The target is an SCP-like extracellular protein from Legionellales, or possibly one domain of it.

Target sequence: MNEYRAKRWLPPLQVSPILAREAKIHSQDMERKRIPFGHLYFGSRIKRIYAKIKNCNGGSENVAWYPPSKSPRDVVALWLTSSGHRRNILGHYNLTGVGIVRDKRGWLYYTQLFIKNKAVGHFGIK

Starting minibinder: SEEEMRREAIRLIEELIAMQRDPESIEELRRAREFVRRYGAERAILESLRALVEEARRLNGGVDASAVFEYNPEGGPIIPMSIRLRR

Predicted structure:
């Protein structure tokens, strides 16, 4: 993923354990059928992240539900053909986290969260 | 019925389109609407669309959201979705 961002002169995404934990919980909730596949409670996930990471703004989320015949590379390739998903992947974010959960059939729930936080010490950035 | 589910899915996609400001999100949702018109909507697709609209409403339409439906004849539908804060 960062290879595609580098080709576009975008800074690399840094992995955040806080975002990864939220993404994993969301994928678990979908797999356990507690919520339907999708973005329900996205606002709540963002609020919890904001409470734990200082100077955050923005936020986006990609989800996919796919059979075991597809690899994570195949999913990213599909996302890059979709303008909505591609915009999240190539967005002005600096933090990301991924959560992947496999159901009993071997199907995969993939959640990726993206956030922008203002780095401490950035001069001239509001 | 299948026709009822198709009509409801189309209505939900149209509600999502009405919330969008981004032309690319609108075009993607129009393609999703055409997919549903052509192939109908399974219950899982309908539930995912309802959840997306519900979350967009909870955020007062301050998001750009899209769904892409792809039919995989070997494994059933592949459903990627995205959402992002517009602020």
């Amino acid at each position: 993923m960062n290879e595609y961002r580098a080709k576009r002169w975008l800074p690399p995404l840094q992995v955040s354990p806080i975002l990864a934990r939220e993404a994993k919980i969301h994928s678990q909730d979908m797999e356990r059928k507690r919520i339907p596949f999708g973005h329900l409670y996205f606002g709540s996930r963002i609020k919890r992240i904001y409470a734990k990471i200082k100077n955050c703004n923005g936020g986006s989320e990609n989800v996919a539900w796919y059979p075991p015949s597809k690899s994570p590379r195949d999913v990213v390739a599909l996302w890059l053909t979709s303008s909505g998903h591609r915009r999240n992947i190539l967005g002005h974010y600096n933090l990301t986290g991924v959560g992947i959960v496999r159901d009993k059939r071997g199907w995969l729930y993939y959640t990726q969260l993206f956030i922008k936080n203002k780095a401490v010490g950035h001069f001239g950035i509001k | 019925s299948e026709e009822e589910m198709r009509r409801e899915a189309i209505r939900l996609i149209e509600e999502l389109i009405a919330m969008q400001r981004d032309p690319e999100s609108i075009e993607e949702l129009r393609r999703a609407r055409e997919f549903v018109r052509r192939y109908g909507a399974e219950r899982a697709i309908l539930e995912s669309l309802r959840a997306l609209v519900e979350e967009a409403r909870r955020l007062n339409g301050g998001v750009d959201a899209s769904a892409v439906f792809e039919y995989n004849p070997e494994g059933g539908p592949i459903i990627p979705m995205s959402i992002r804060l517009r602020r």

Every structure and every effect on binding described here is computed by a prediction model, and none is measured.

The first step replaces Gly75, in a binder loop that only grazes the target's Trp107, with Ile. The result is a better predicted binder and becomes the incumbent. Ile75 rests against Trp107, and the gain plausibly comes from giving that aromatic ring a nonpolar partner, which glycine has no side chain to provide.

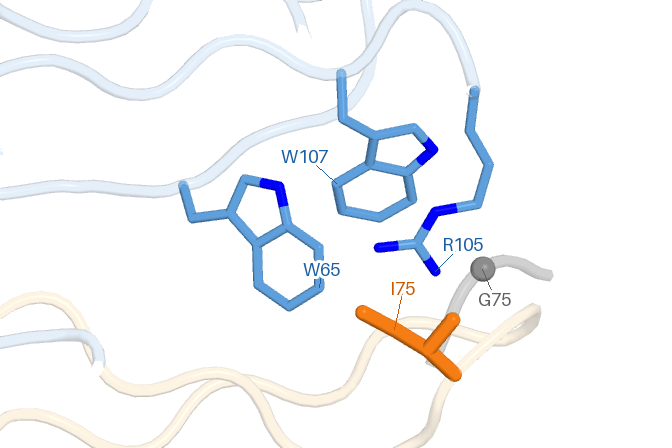
Gly75 to Ile near the target's Trp65, Arg105 and Trp107, with the old binder overlaid on the new pose, the old residue gray, the new one orange and target residues blue. Only one of the repeated predictions is pictured each time, with dashes for its possible hydrogen bonds; the text follows the consensus of the predictions, so the two can differ.

Two replacements follow together: Arg58 to Leu in the binder's third helix, and Ile78 to Phe in its second strand. Arg58 lies against the target's Tyr41, and Ile78 against its Tyr66. The calculation strongly disfavors the pair, so it is dropped. Leu58 finds no lasting partner, while Phe78 meets the target's Leu78 instead of Tyr66. Either the shorter reach at 58 or the bulky ring at 78 could be responsible.

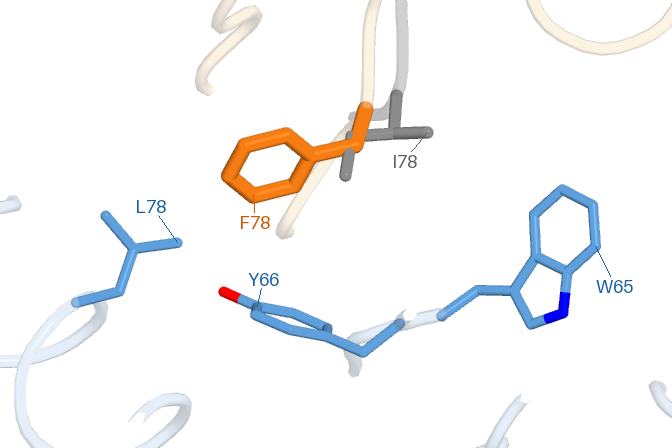
Ile78 to Phe, with the target's Trp65, Tyr66 and Leu78.

The next step tries Arg58 to Glu alongside Leu52 to Ala, on the same helix. The old residues touch the target's Tyr41 and His39, respectively. This is a much poorer predicted binder. Neither new side chain keeps steady contact with the target, so the helix probably loses some of its hold on the loop carrying His39 and Tyr41, though the blame cannot be divided.

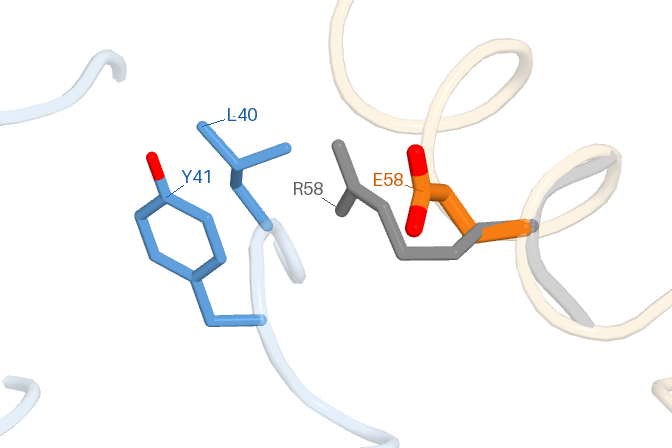
Arg58 to Glu, with the target's Leu40 and Tyr41.

In the binder's second strand, Pro80 sits against the target's Tyr66. Pro80 to Leu is favored by the calculation and joins the incumbent. Leu80 nestles among the target's Ala64, Leu78 and Trp79, and the neighboring binder residue Ile79 gains a backbone hydrogen bond to the target's Trp65. Leucine likely helps by filling a hydrophobic patch and by letting the strand pair more regularly than proline allows. Meanwhile, the binder's Pro77 takes over from Ile75 against the target's Trp107.

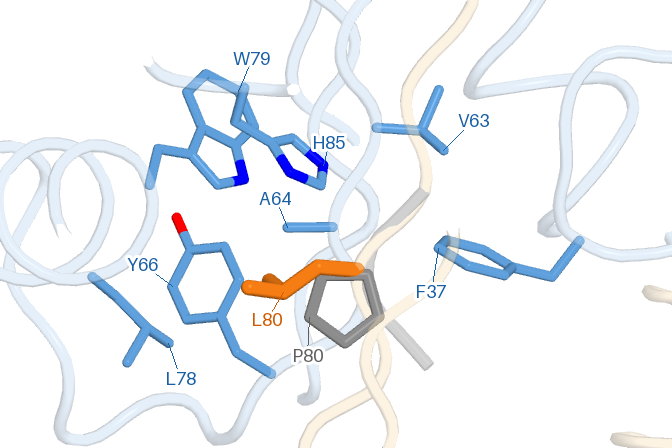
Pro80 to Leu, among the target's Phe37, Val63, Ala64, Tyr66, Leu78, Trp79 and His85.

Farther along that strand comes Leu85 to Ile. Leu85 touches the target's Phe42, Ile46, Gly58 and Gly59, and shares a backbone hydrogen bond with Gly59. Predicted binding is about the same, and the incumbent stays. Ile85 keeps all these contacts, suggesting that the site accepts either branching pattern in a hydrophobic side chain of this size.

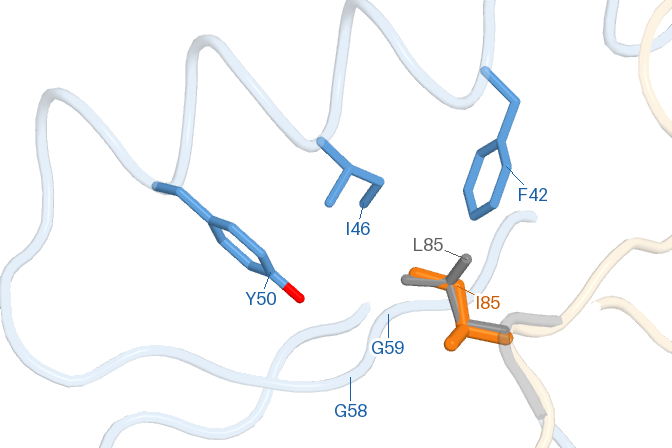
Leu85 to Ile, with the target's Phe42, Ile46, Tyr50, Gly58 and Gly59.

Ile83 to Phe alters a binder residue that lies against the target's His39, Phe42 and Glu61, with backbone hydrogen bonds to Glu61 and Asn88. The calculation has no real preference, so Ile83 remains. The ring still meets His39 and Phe42, and those backbone bonds survive. There appears to be room for a larger hydrophobic group, but no reward for it.

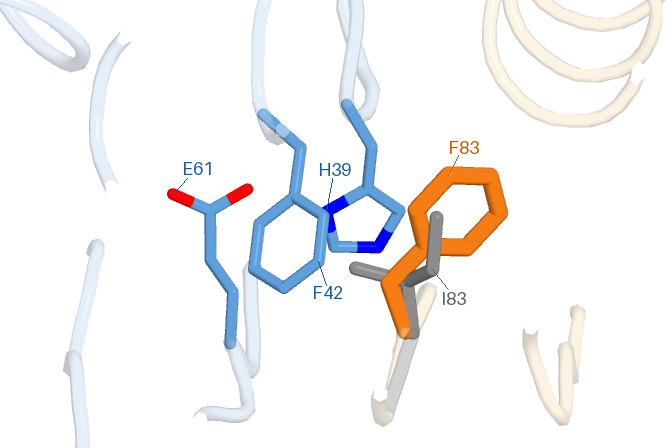
Ile83 to Phe, with the target's His39, Phe42 and Glu61.

Next, the binder takes Glu24 to Asn and Arg84 to Ser. Glu24, in the second helix, contacts the target's Ser83. Arg84 touches the target's Ser60 and Arg87 and hydrogen-bonds to its Gly84 and Asn88. The pair makes little difference to predicted binding and is not kept. Asn24 preserves the old contacts, while Ser84 retains only Ser60. Losing hydrogen bonds may be offset by removing a positive charge from beside the target's Arg87.

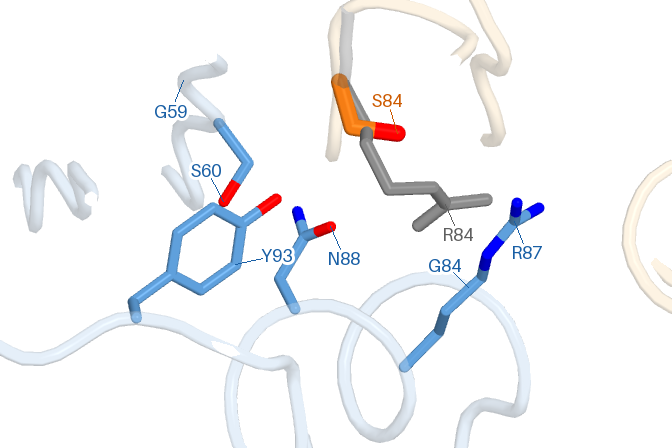
Arg84 to Ser, with the target's Gly59, Ser60, Gly84, Arg87, Asn88 and Tyr93.

Another step combines Ala51 to Lys with Ser82 to Met. The binder's Ala51 faces the target's Pro36 and Leu40, and its Ser82 sits against His85 with a backbone hydrogen bond to His39. A far poorer predicted binder results. Lys51 keeps the same partners and Met82 even adds contacts, so these do not explain the drop. Both replacements put long side chains where small ones stood, which makes crowding a possibility.

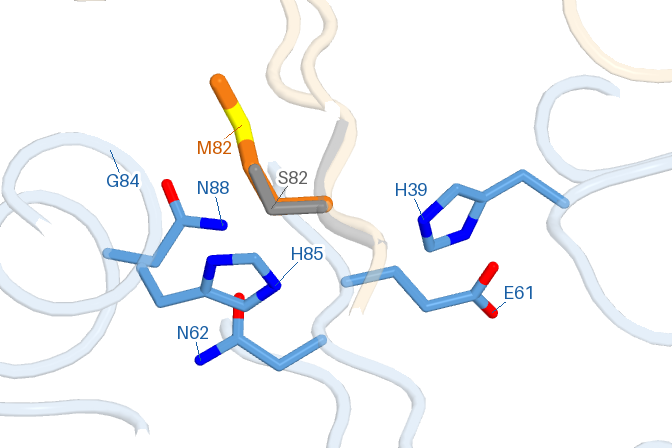
Ser82 to Met, with the target's His39, Glu61, Asn62, Gly84, His85 and Asn88.

Ile75 to Gly, a return to the starting residue, comes with Arg87 to Glu at the binder's C-terminus. Ile75 by now leans on the target's Pro67, and the binder's Arg87 just brushes the target's Gly58. The calculation favors this design, and both replacements are carried forward.

Neither new residue holds a steady target contact. Elsewhere, the binder's Ile78 gains the target's Pro67 and Lys70, and its Ser48 regains Phe37, while its Arg58 leaves Tyr41. A more flexible loop may let the strand settle, or the acidic end may suit a target rich in lysine and arginine. This step cannot separate the two.

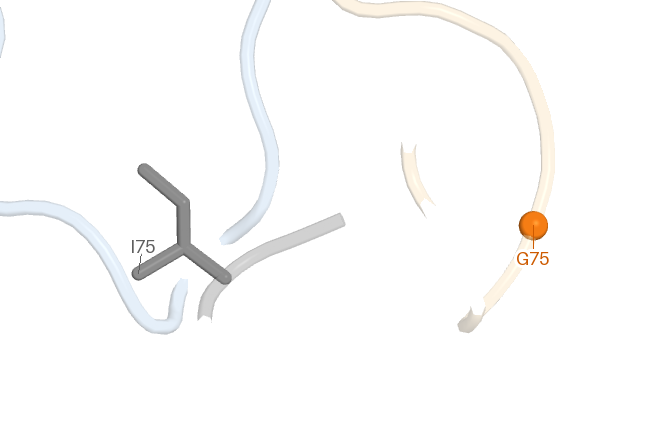
Ile75 to Gly, with the old binder overlaid on the new pose and no target residue near enough to draw.

Val68 to Leu, in the binder's first strand, is then paired with Ser82 to Pro. Val68 only skims the target's Ser82, while the binder's own Ser82 contacts the target's Gly84 and His85 and has a backbone bond to His39. The design is disfavored by the calculation. Leu68 remains marginal, but Pro82 loses the His39 bond, and the binder's Arg84 loses its hydrogen bonds to the target's Gly84 and Asn88. Proline, which lacks a backbone NH, is the likelier cause, though it is not tested alone.

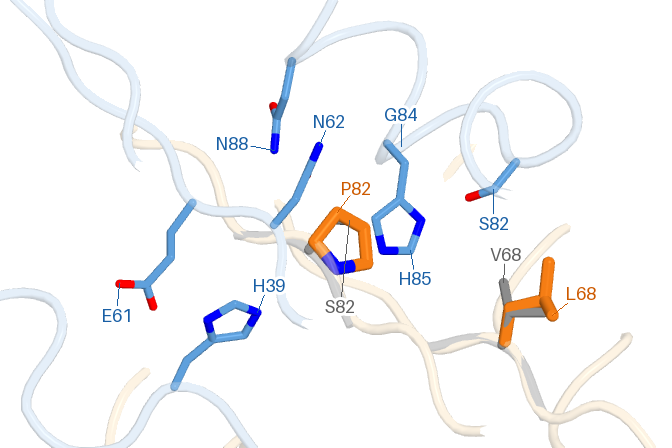
Ser82 to Pro and Val68 to Leu, with the target's His39, Glu61, Asn62, Ser82, Gly84, His85 and Asn88.

Back on the binder's third helix, the replacements are Glu47 to Leu and Glu55 to Asn. Glu47 touches the target's Pro36. Glu55 lies along the target from His39 to Phe42 and accepts hydrogen bonds from the backbone of Tyr41, Phe42 and Gly43. Together they give a poorer predicted binder. Leu47 hardly reaches Pro36, and Asn55 engages only His39. The lost bonds probably matter, since a carboxylate suits the exposed NH groups where a target helix begins.

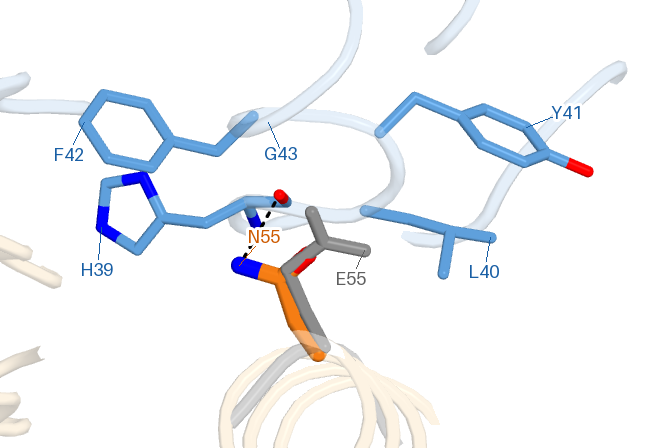
Glu55 to Asn, with the target's His39, Leu40, Tyr41, Phe42 and Gly43.

Glu70 to Lys reverses a charge in the binder's first strand, at a residue in faint contact with the target's Leu78. Predicted binding is essentially unchanged, and the incumbent stands. Lys70 settles against Leu78, but this peripheral contact seems to add little.

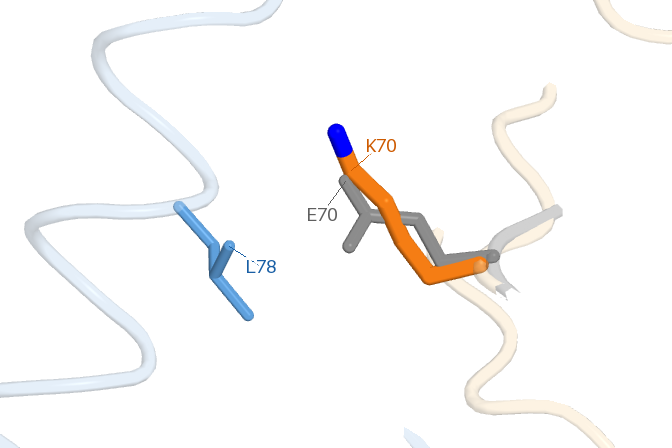
Glu70 to Lys, with the target's Leu78.

Glu55 to Asp keeps the charge but shortens the binder side chain that bonds to the target's backbone from Tyr41 to Gly43. It is heavily disfavored by the calculation. Asp55 retains only a contact with Leu40 and the bond to Tyr41, and the binder's Glu54 and Leu59 lose their contacts too. Negative charge is apparently not enough without the reach to deliver it.

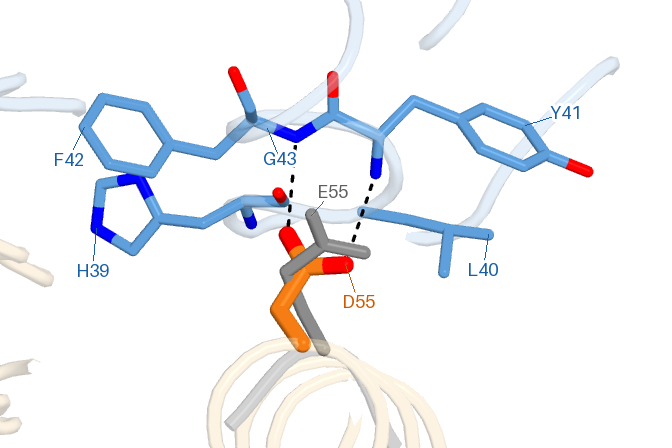
Glu55 to Asp, with the target's His39, Leu40, Tyr41, Phe42 and Gly43.

Neighbors in the binder strand change next: Ser82 to Lys and Ile83 to Ser. Ser82 rests on the target's Gly84 and His85, and Ile83 on its His39, Phe42 and Glu61. This is a poorer predicted binder. Lys82 keeps its backbone bond to His39 but leaves Gly84 and His85. Ser83 still touches His39 and Phe42 but loses the backbone bond to Asn88. A poor fit for lysine or the smaller nonpolar surface of serine could each contribute.

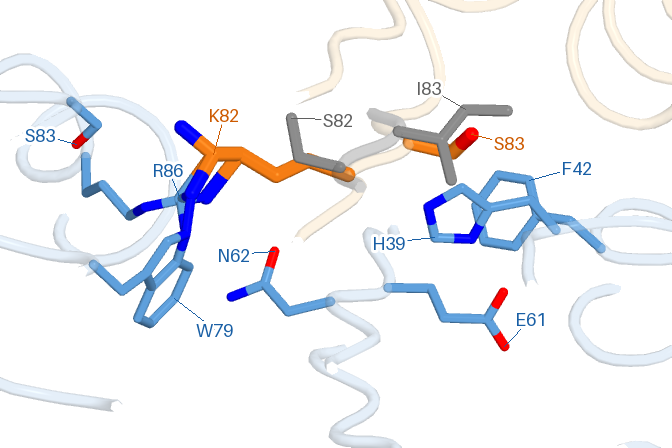
Ser82 to Lys and Ile83 to Ser, with the target's His39, Phe42, Glu61, Asn62, Trp79, Ser83 and Arg86.

Glu55 to Asn now appears alone, again altering the binder residue that bonds to the target's Tyr41, Phe42 and Gly43. The calculation disfavors it. Asn55 manages only a hydrogen bond to the His39 backbone, so this replacement could account for the earlier loss alongside Leu47. Asn and Asp are both shorter than Glu, which points to reach, although the contacts do not show why Asp fares worse.

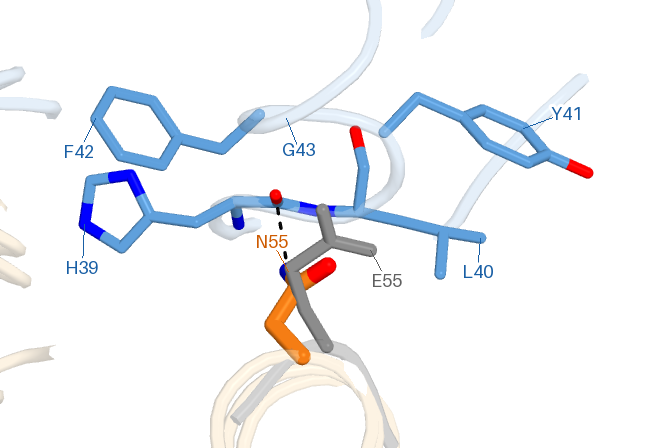
Glu55 to Asn on its own, with the target's His39, Leu40, Tyr41, Phe42 and Gly43.

Glu47 to Asp and Ile83 to Leu change the binder residues that face, respectively, the target's Pro36 and its His39, Phe42 and Glu61. As a predicted binder, the design is level with the incumbent, which stays. Asp47 still touches Pro36, and Leu83 keeps His39, Phe42 and the backbone bonds. Position 83 again seems tolerant of a different hydrophobic shape.

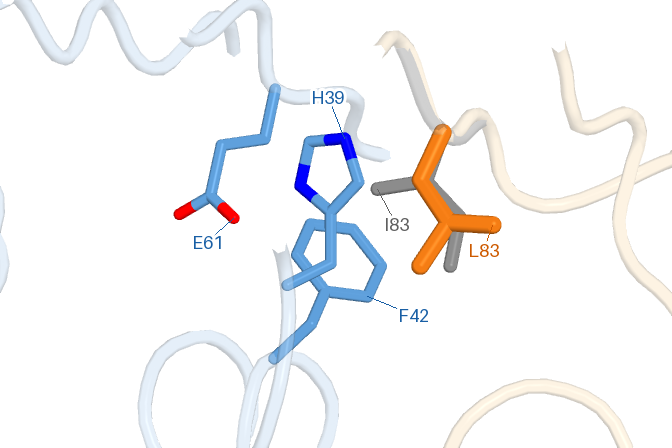
Ile83 to Leu, with the target's His39, Phe42 and Glu61.

Val63 to Tyr, in the binder's first strand, is tried with Ile83 to Lys. Val63 sits just within reach of the target's Phe42, which Ile83 contacts along with His39 and Glu61. The pair yields a much poorer predicted binder. Both new residues meet Phe42, but the binder's Glu55 loses its close fit against the target's His39 and Tyr41. The added ring may crowd the helix, or lysine's charge may sit badly beside Phe42.

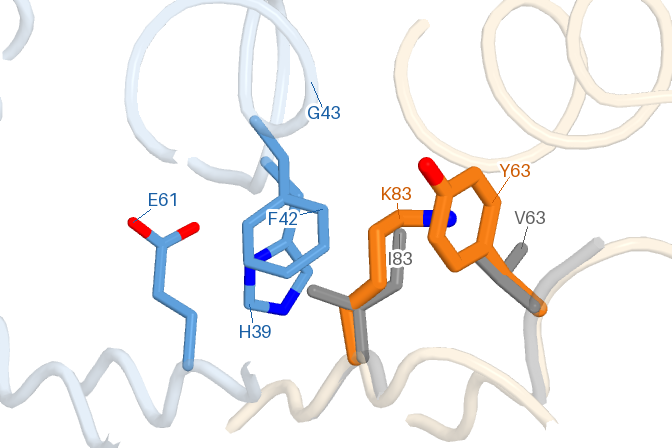
Ile83 to Lys and Val63 to Tyr, with the target's His39, Phe42, Gly43 and Glu61.

The best design overall is the incumbent from the ninth step. It differs from the start only by Pro80 to Leu and Arg87 to Glu, yet it is a far better predicted binder, with a confidently modelled interface.

Final sequence: SEEEMRREAIRLIEELIAMQRDPESIEELRRAREFVRRYGAERAILESLRALVEEARRLNGGVDASAVFEYNPEGGPIILMSIRLRE

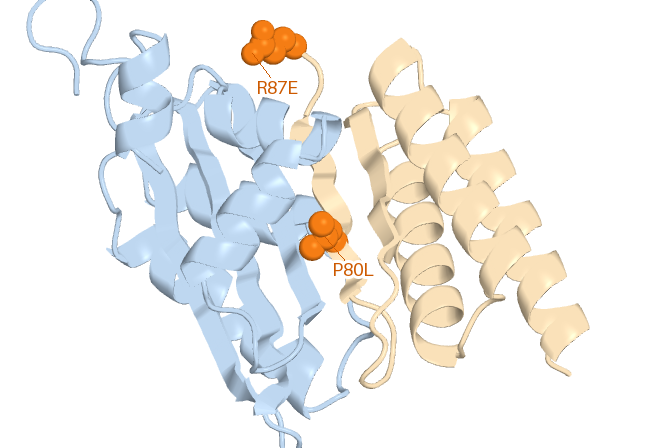
The whole final complex, with the target pale blue, the binder pale orange and side chains that differ from the start as orange spheres.

For this target, the predictions favor a binder strand, residues 79 to 85, whose backbone pairs with the target's Trp65, Val63, Glu61 and Gly59. Leucine at binder position 80, against the target's Ala64 and Trp79, is the clearest lasting gain. Near the target's Phe42, the strand does well with hydrophobic side chains: Ile, Leu or Phe at 83, and Leu or Ile at 85.

The other anchor is the binder's third helix, where the predictions favor Glu55, long enough to bond to the target's backbone from Tyr41 to Gly43. Its neighbors Ala51, Leu52 and Arg58 are best retained, as is the small Ser82 in the strand, though all were changed only in pairs. An acidic C-terminus may help, while the charge at binder position 70 seems unimportant.

The calculations argue against shortening the side chain at binder position 55 and against proline at 80. More tentatively, they discourage proline or long side chains at 82, serine or lysine at 83, and aromatic rings at 63 or 78.